Substitutions in a minibinder designed against a fibroblast growth factor

The target was a fibroblast growth factor from the Otophysi, a group of bony fishes. Its binding site spanned several strands and the loops and short helices beside them.

Target sequence: MEASGGQAGVQDYRRRTRLHCLNGGYHLLILPDGAVQGSREEEHRYSVLRIKAVSPGVVVIEGVEAGRFLSMSEDGTLYGSPSVTDESYFLERIEENHYNTYQSQKYGPNWYVGLKKNGNPKNGSRTHIGQKAIFFLPLQLDQMKD

Starting design, a 78-residue minibinder: SKTYESLSEEERVYRDAFRELLYIVFKKGLGKFTKKELIEQYEKIAKKIVKENGLNVKIDPKKVEKRVDELIKVAKSN

Structure prediction before any mutation:
């Protein structure tokens, strides 16, 4: 077991990350009111996320500015919760195309985080592995400042 | 598919550099780069990651070229 929470110095290895969606080039936003949206704004303040592994391949995703946690409801709706709940855990996988997918740990199977071509969130119940909507390129902000 | 936590330190460097370069290519267009330029950019990004994080990873030119070939394929399919 390689959970990072018990090791000194590896607590927050992805503390400032943007998730860039393949479908339309939007960055994932978590807004202060709990809305989840996409934006093409390159450096949107609400696109900065903290991704923390709670166990291998299981993450919590926090909107740093909003102070909310990406979550998926039982009907497949994405939202930002003010606290971590059992709806806030996602299976993070690196796919063969070098993008990540994020699927609900609680619901599904195969309910993914996704953005539609118009930048609106896609309902998890309408997602599947063949869609561009579910592929995210994590962009590390500290490594992108050159 | 793999988990991020299963990656070695070396694998993370190459993967993070790949992703940063893929984003640059997305923004500017693949046609703006020669393969040589992509290799040079990849090496620069990877070495920056190694230095900024104090890692003990040596960047292998053969691995970089293979990853650039892969990046070009991914960028064309996007």
């Amino acid at each position: 077991m390689e959970a990072s929470g018990g090791q000194a110095g590896v607590q927050d290895y992805r503390r400032r990350t943007r998730l860039h969606c393949l479908n339309g080039g939007y960055h994932l936003l978590i807004l202060p009111d709990g809305a989840v949206q996409g934006s093409r704004e390159e450096e949107h303040r609400y696109s900065v996320l903290r991704i923390k592994a709670v166990s291998p391949g299981v993450v919590v995703i926090e909107g740093v500015e909003a102070g909310r946690f990406l979550s998926m409801s039982e009907d497949g709706t994405l939202y930002g919760s003010p606290s971590v709940t059992d709806e806030s855990y996602f299976l993070e996988r690196i796919e063969e195309n070098h993008y990540n997918t994020y699927q609900s740990q609680k619901y599904g199977p195969n309910w993914y985080v996704g953005l539609k071509k118009n930048g609106n969130p896609k309902n998890g119940s309408r997602t599947h592995i063949g869609q561009k909507a579910i592929f995210f390129l994590p962009l590390q902000l500290d490594q992108m400042k050159d | 598919s793999k988990t991020y936590e299963s990656l070695s330190e070396e694998e993370r460097v190459y993967r993070d550099a790949f992703r940063e370069l893929l984003y640059i290519v997305f923004k500017k267009g693949l046609g703006k780069f020669t393969k040589k330029e992509l290799i040079e950019q990849y090496e620069k990004i990877a070495k920056k990651i190694v230095k900024e994080n104090g890692l003990n990873v040596k960047i292998d030119p053969k691995k970089v070229e293979k990853r650039v070939d892969e990046l070009i394929k991914v960028a064309k399919s996007n």

Initially, binder helix 1 lay across target H20, H98, Y99, N100 and L137 to L139. The binder's N-terminal loop ran alongside target G57 and R93 to E95, helix 2 met target Q143, and helix 3 reached target H98. All structures and effects described here were computational predictions, and binding was never measured. In each round, a script altered the baseline, meaning the best design so far.

1. E5Q was predicted to leave binding essentially unchanged. In the binder's N-terminal loop, E5 had formed a salt bridge with target R14 while sitting near the negative charge of target E92. Glutamine lost contact with target A53 but still touched P56 and hydrogen-bonded to the G57 backbone. Removing an attraction and a repulsion together may have evened out. The starting design remained the baseline.

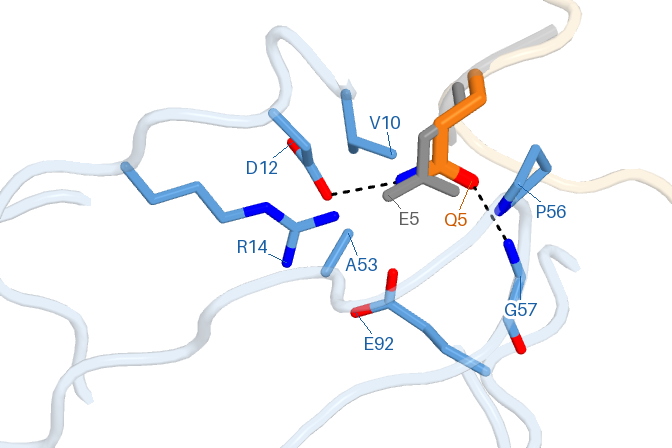
E5Q is shown with the old side chain in gray, the new one in orange, and target residues including R14, P56, G57 and E92 in blue. Dashes in these pictures mark polar contacts in a single prediction; the discussion ignores those that don't recur across predictions.

2. Y4M and E52Q together were computed to be neutral. In the N-terminal loop, methionine lay against target E92 and I94, whereas tyrosine had met Y13 and R14. Position 52, in helix 2, only grazed the target before and after. The pair seemed to trade comparable contacts and was not kept.

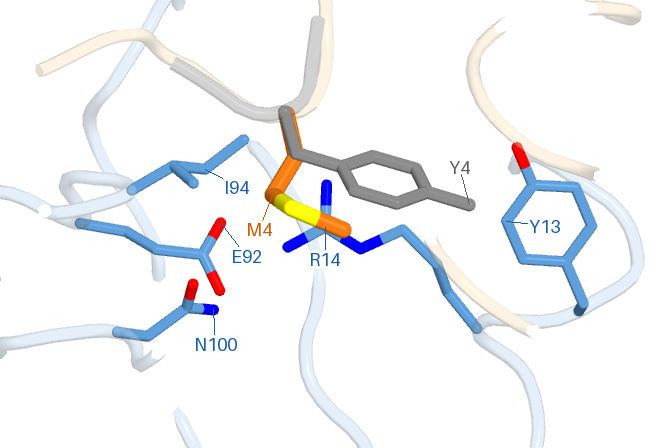
Y4M is shown with target Y13, R14, E92 and I94.

3. Y23L was predicted to impair binding severely and was rejected. The helix 1 tyrosine had rested on target H20 and L139, but leucine reached only L139. The binder also shifted, and its N78 lost a hydrogen bond to target Y99. A shorter aliphatic group probably could not cover the same surface as the ring.

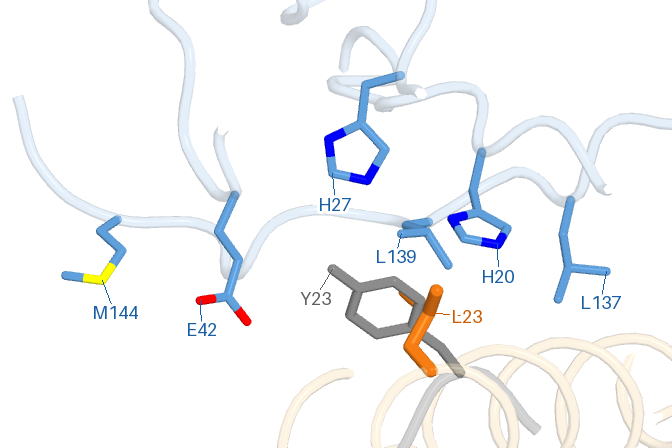
Y23L is shown with target H20, H27, E42 and L139.

4. R19Q was expected to help, and it entered the baseline. Like arginine, glutamine at this helix 1 position hydrogen-bonded to target N100 and the H98 backbone and lay against L137 and P138. Nearby, binder Y23 gained contact with target H27. A smaller, neutral side chain may have suited this partly hydrophobic spot, although its unchanged contacts did not explain the gain.

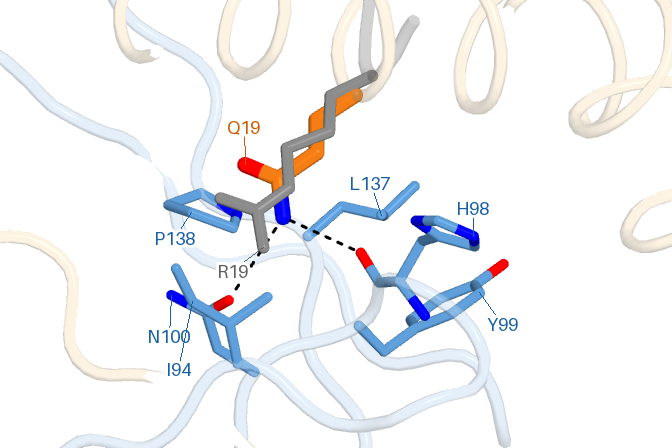
R19Q is shown with target H98, N100, L137 and P138.

5. Y23L, now on the R19Q baseline, was far inferior by the score and was discarded. Tyrosine had contacted target H20, H27 and L139 and hydrogen-bonded to E42. Leucine, with neither ring nor hydroxyl, touched only H20 and L137. New hydrogen bonds from binder R15 and D16 to target H98 and Y13, respectively, evidently did not compensate.

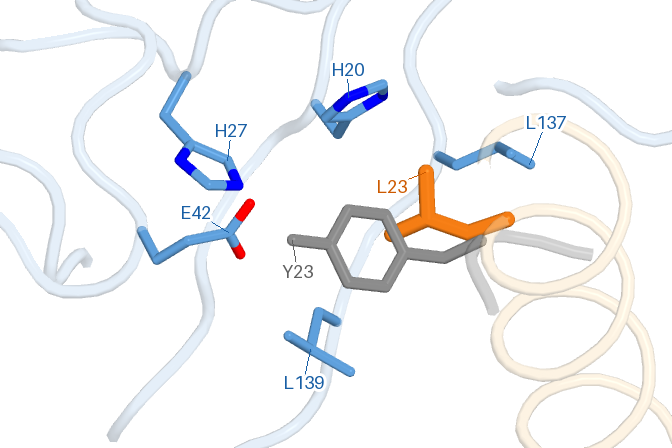
Y23L is shown with target H20, H27, E42, L137 and L139.

6. L7W was expected to hurt, so leucine stayed. In the N-terminal loop, tryptophan pressed against target I94, which leucine had only brushed. However, binder S1, T3 and R15 lost their respective contacts with target E95, R93 and I94. The bulky indole may have disturbed its neighbors' fit along that strand.

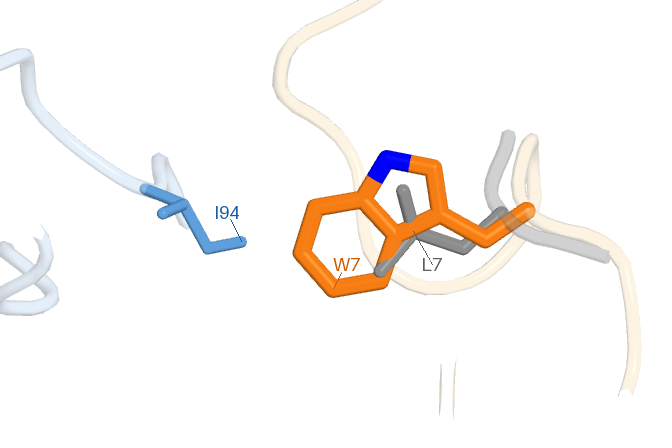
L7W is shown beside target I94.

7. Y23K was predicted to be highly damaging and was dropped. Lysine kept contact with target L139 but gave up H20, H27 and the hydrogen bond to E42, while binder Q19 lost its bond to target N100. Despite its positive charge, lysine formed no salt bridge with E42, and its flexible chain appeared to be a poor replacement for a flat ring.

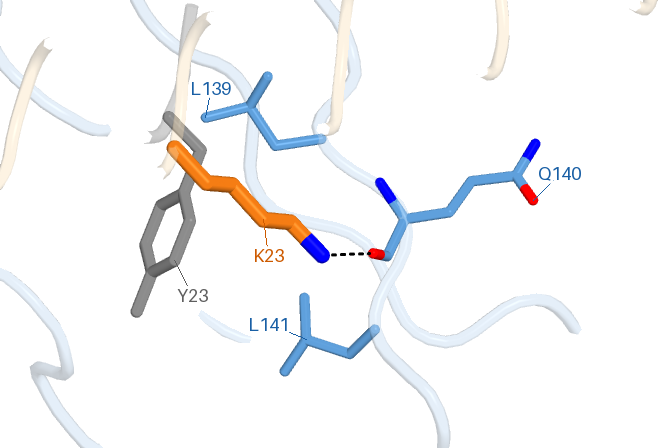
Y23K is shown with target L139, Q140 and L141, with the old binder overlaid on the new pose.

8. R12K made no appreciable difference to predicted binding. Either side chain at this helix 1 position only skimmed target V10 and Y13, and the positive charge was conserved, which plausibly accounted for the result. The baseline retained arginine.

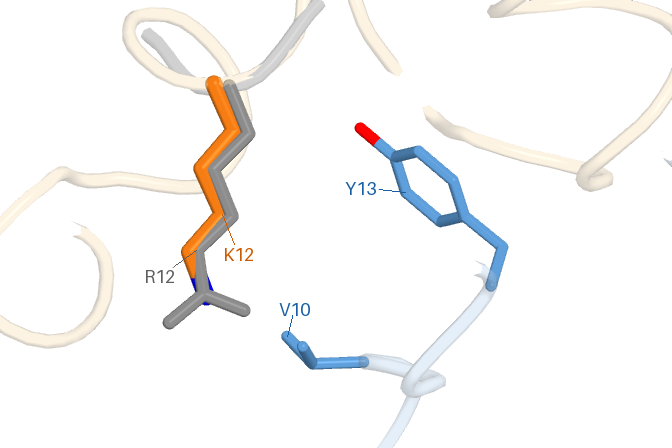
R12K is shown with target V10 and Y13.

9. Y23Q was computed to be strongly unfavorable and was not adopted. Glutamine touched only target L139 and did not reproduce the hydrogen bond to E42. The binder moved, and its Q19 lost the bonds to target N100 and the H98 backbone. Polarity alone apparently could not replace tyrosine, which may have helped hold helix 1 in place.

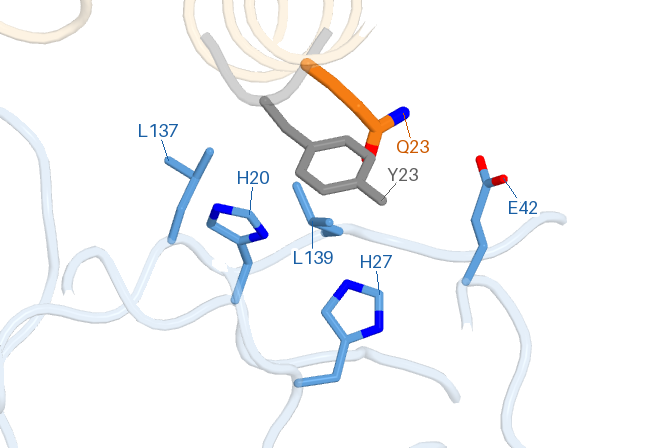
Y23Q is shown with target H20, H27, E42 and L139.

10. N53F was predicted to be tolerated, without benefit. In helix 2, asparagine had lain at the fringe of target G9 and Y13, whereas phenylalanine settled against Y13 and Q143. The contacts did not reveal why this extra packing brought no advantage, and the baseline stood.

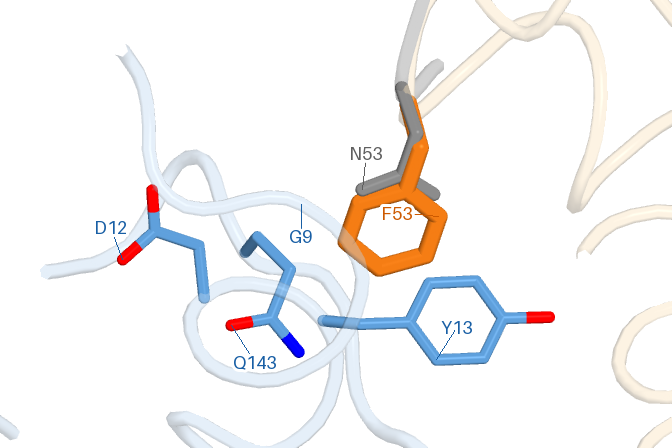
N53F is shown with target G9, Y13 and Q143.

11. E52K was predicted to improve binding and was carried forward with R19Q. The helix 2 glutamate had sat close to target D142, another negative charge. Lysine hydrogen-bonded to the backbone of target D142 and K145 and lay against Q143, while binder E20 and Y23 picked up contact with target M144, though Y23 left H27. Since neutral glutamine, paired with Y4M in round 2, had brought no gain, the new bonds may have mattered beyond simple relief of repulsion.

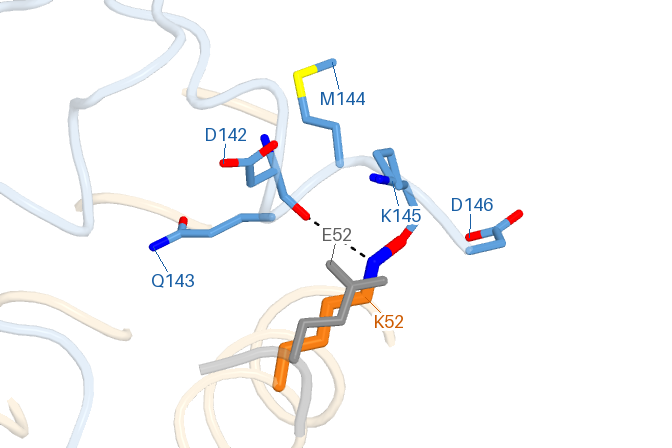
E52K is shown with target D142, Q143, M144 and K145.

12. E9F with K48T was level with the baseline by the score, and neither was retained. In helix 1, phenylalanine reached target V10, where glutamate had lacked a stable partner. In helix 2, the short threonine lost lysine's hydrogen bonds to the backbone of target Q143 and M144. Gain and loss may have cancelled, but the substitutions were not tested separately.

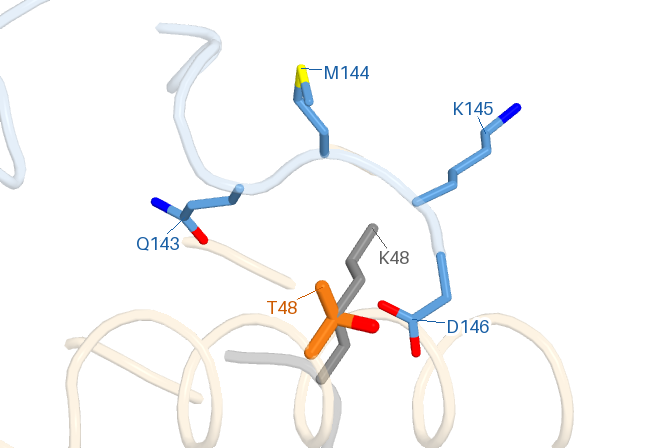
K48T is shown with target Q143, M144, K145 and D146.

13. E5Q and R12K in combination were computed to be favorable, and both joined the baseline. Q5 shed the salt bridge to target R14 and the proximity of like charges at E92, while preserving contact with A53 and P56 and the bond to the G57 backbone. K12 rested on target V10, which arginine had only grazed. Binder N53 also reached V10, and binder K52 gained a backbone hydrogen bond with target Y13. Each substitution had been neutral alone on an earlier baseline, so the benefit may have depended on their pairing, on E52K, or on both.

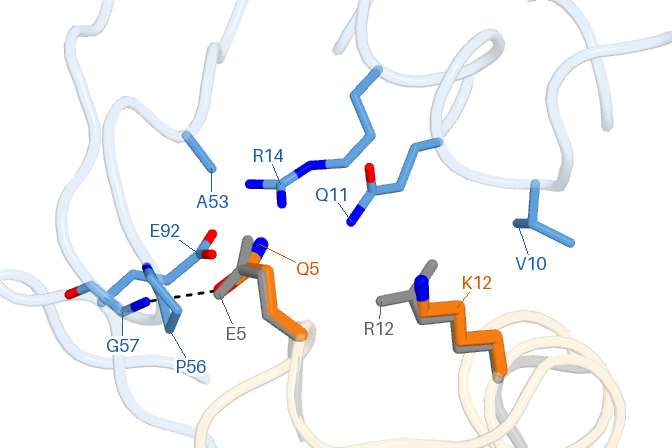
E5Q and R12K are shown with target V10, R14, A53, P56, G57 and E92.

14. E9Q was expected neither to help nor to hurt, and it was left out. Glutamine in helix 1 made closer contact with target G9, but binder K52 lost its backbone hydrogen bond with target Y13, and binder N53 no longer touched that tyrosine. These changes may have offset one another.

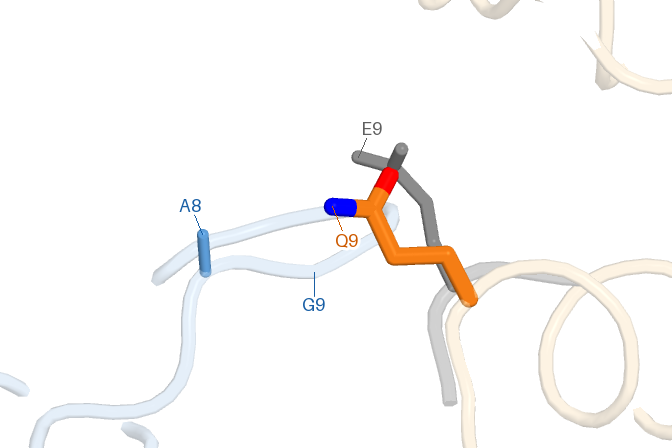
E9Q is shown with target A8 and G9.

15. F18Y together with L22V was predicted to impair binding greatly, and the pair was rejected. Both positions lay in helix 1. Y18 still leaned on target H98, while the shorter V22 kept target L137 but lost Y99. Binder R15 and Q19 also lost hydrogen bonds to target H98. The added hydroxyl, the reduced hydrophobic reach, or both could have unsettled this patch.

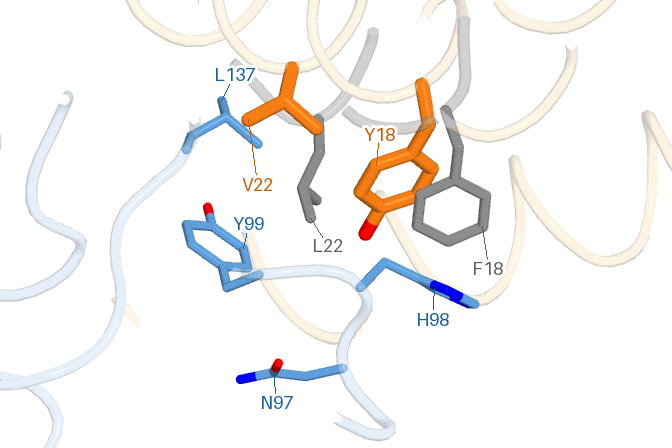
F18Y and L22V are shown with target N97, H98, Y99 and L137.

16. K32S was computed to have little effect and was not kept. Neither lysine nor serine in this binder loop made a lasting contact with the target, consistent with that result, although binder K12 and N53 lost touch with target V10.

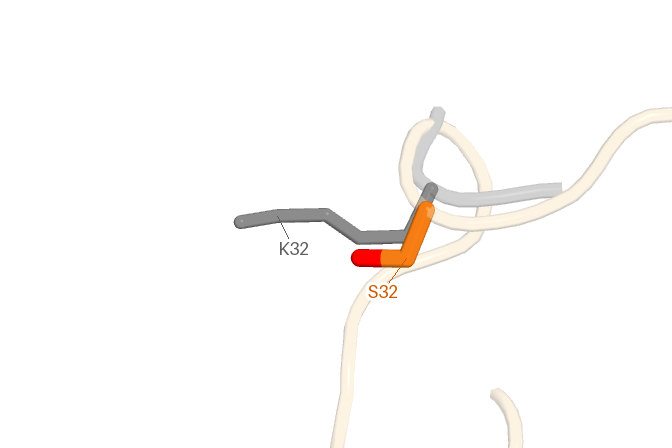
K32S is shown with no target residue near enough to be drawn.

The best design came from round 13 and carried E5Q, R12K, R19Q and E52K. It was far superior to the starting design by the score, and its interface was predicted with confidence.

Final sequence: SKTYQSLSEEEKVYRDAFQELLYIVFKKGLGKFTKKELIEQYEKIAKKIVKKNGLNVKIDPKKVEKRVDELIKVAKSN

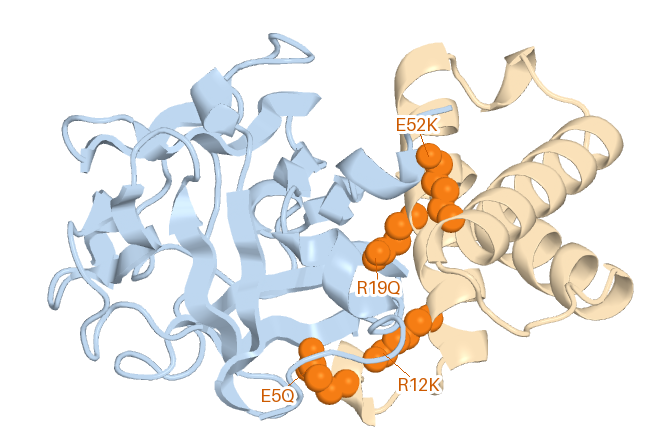
The final complex is shown with the target in pale blue, the binder in pale orange, and the side chains that differ from the start as orange spheres.

Overall, the predictions favored an interface centered on binder helix 1. Position 23 called for tyrosine, with its ring against target H20 and L139 and a hydrogen bond to E42. At position 19, neutral glutamine was preferred over arginine for bonding to target N100 and the H98 backbone, and F18 and L22 supplied hydrophobic cover for target H98, Y99 and L137. Around this core, the predictions favored lysine at position 52, facing the backbone of the target's C-terminal segment, and glutamine at 5 together with lysine at 12. They argued against leucine, lysine or glutamine at 23, the combination of F18Y and L22V, a bulky tryptophan at 7, and glutamate beside target D142. Extra peripheral contact, as with phenylalanine at 53, was not in itself enough to improve predicted binding.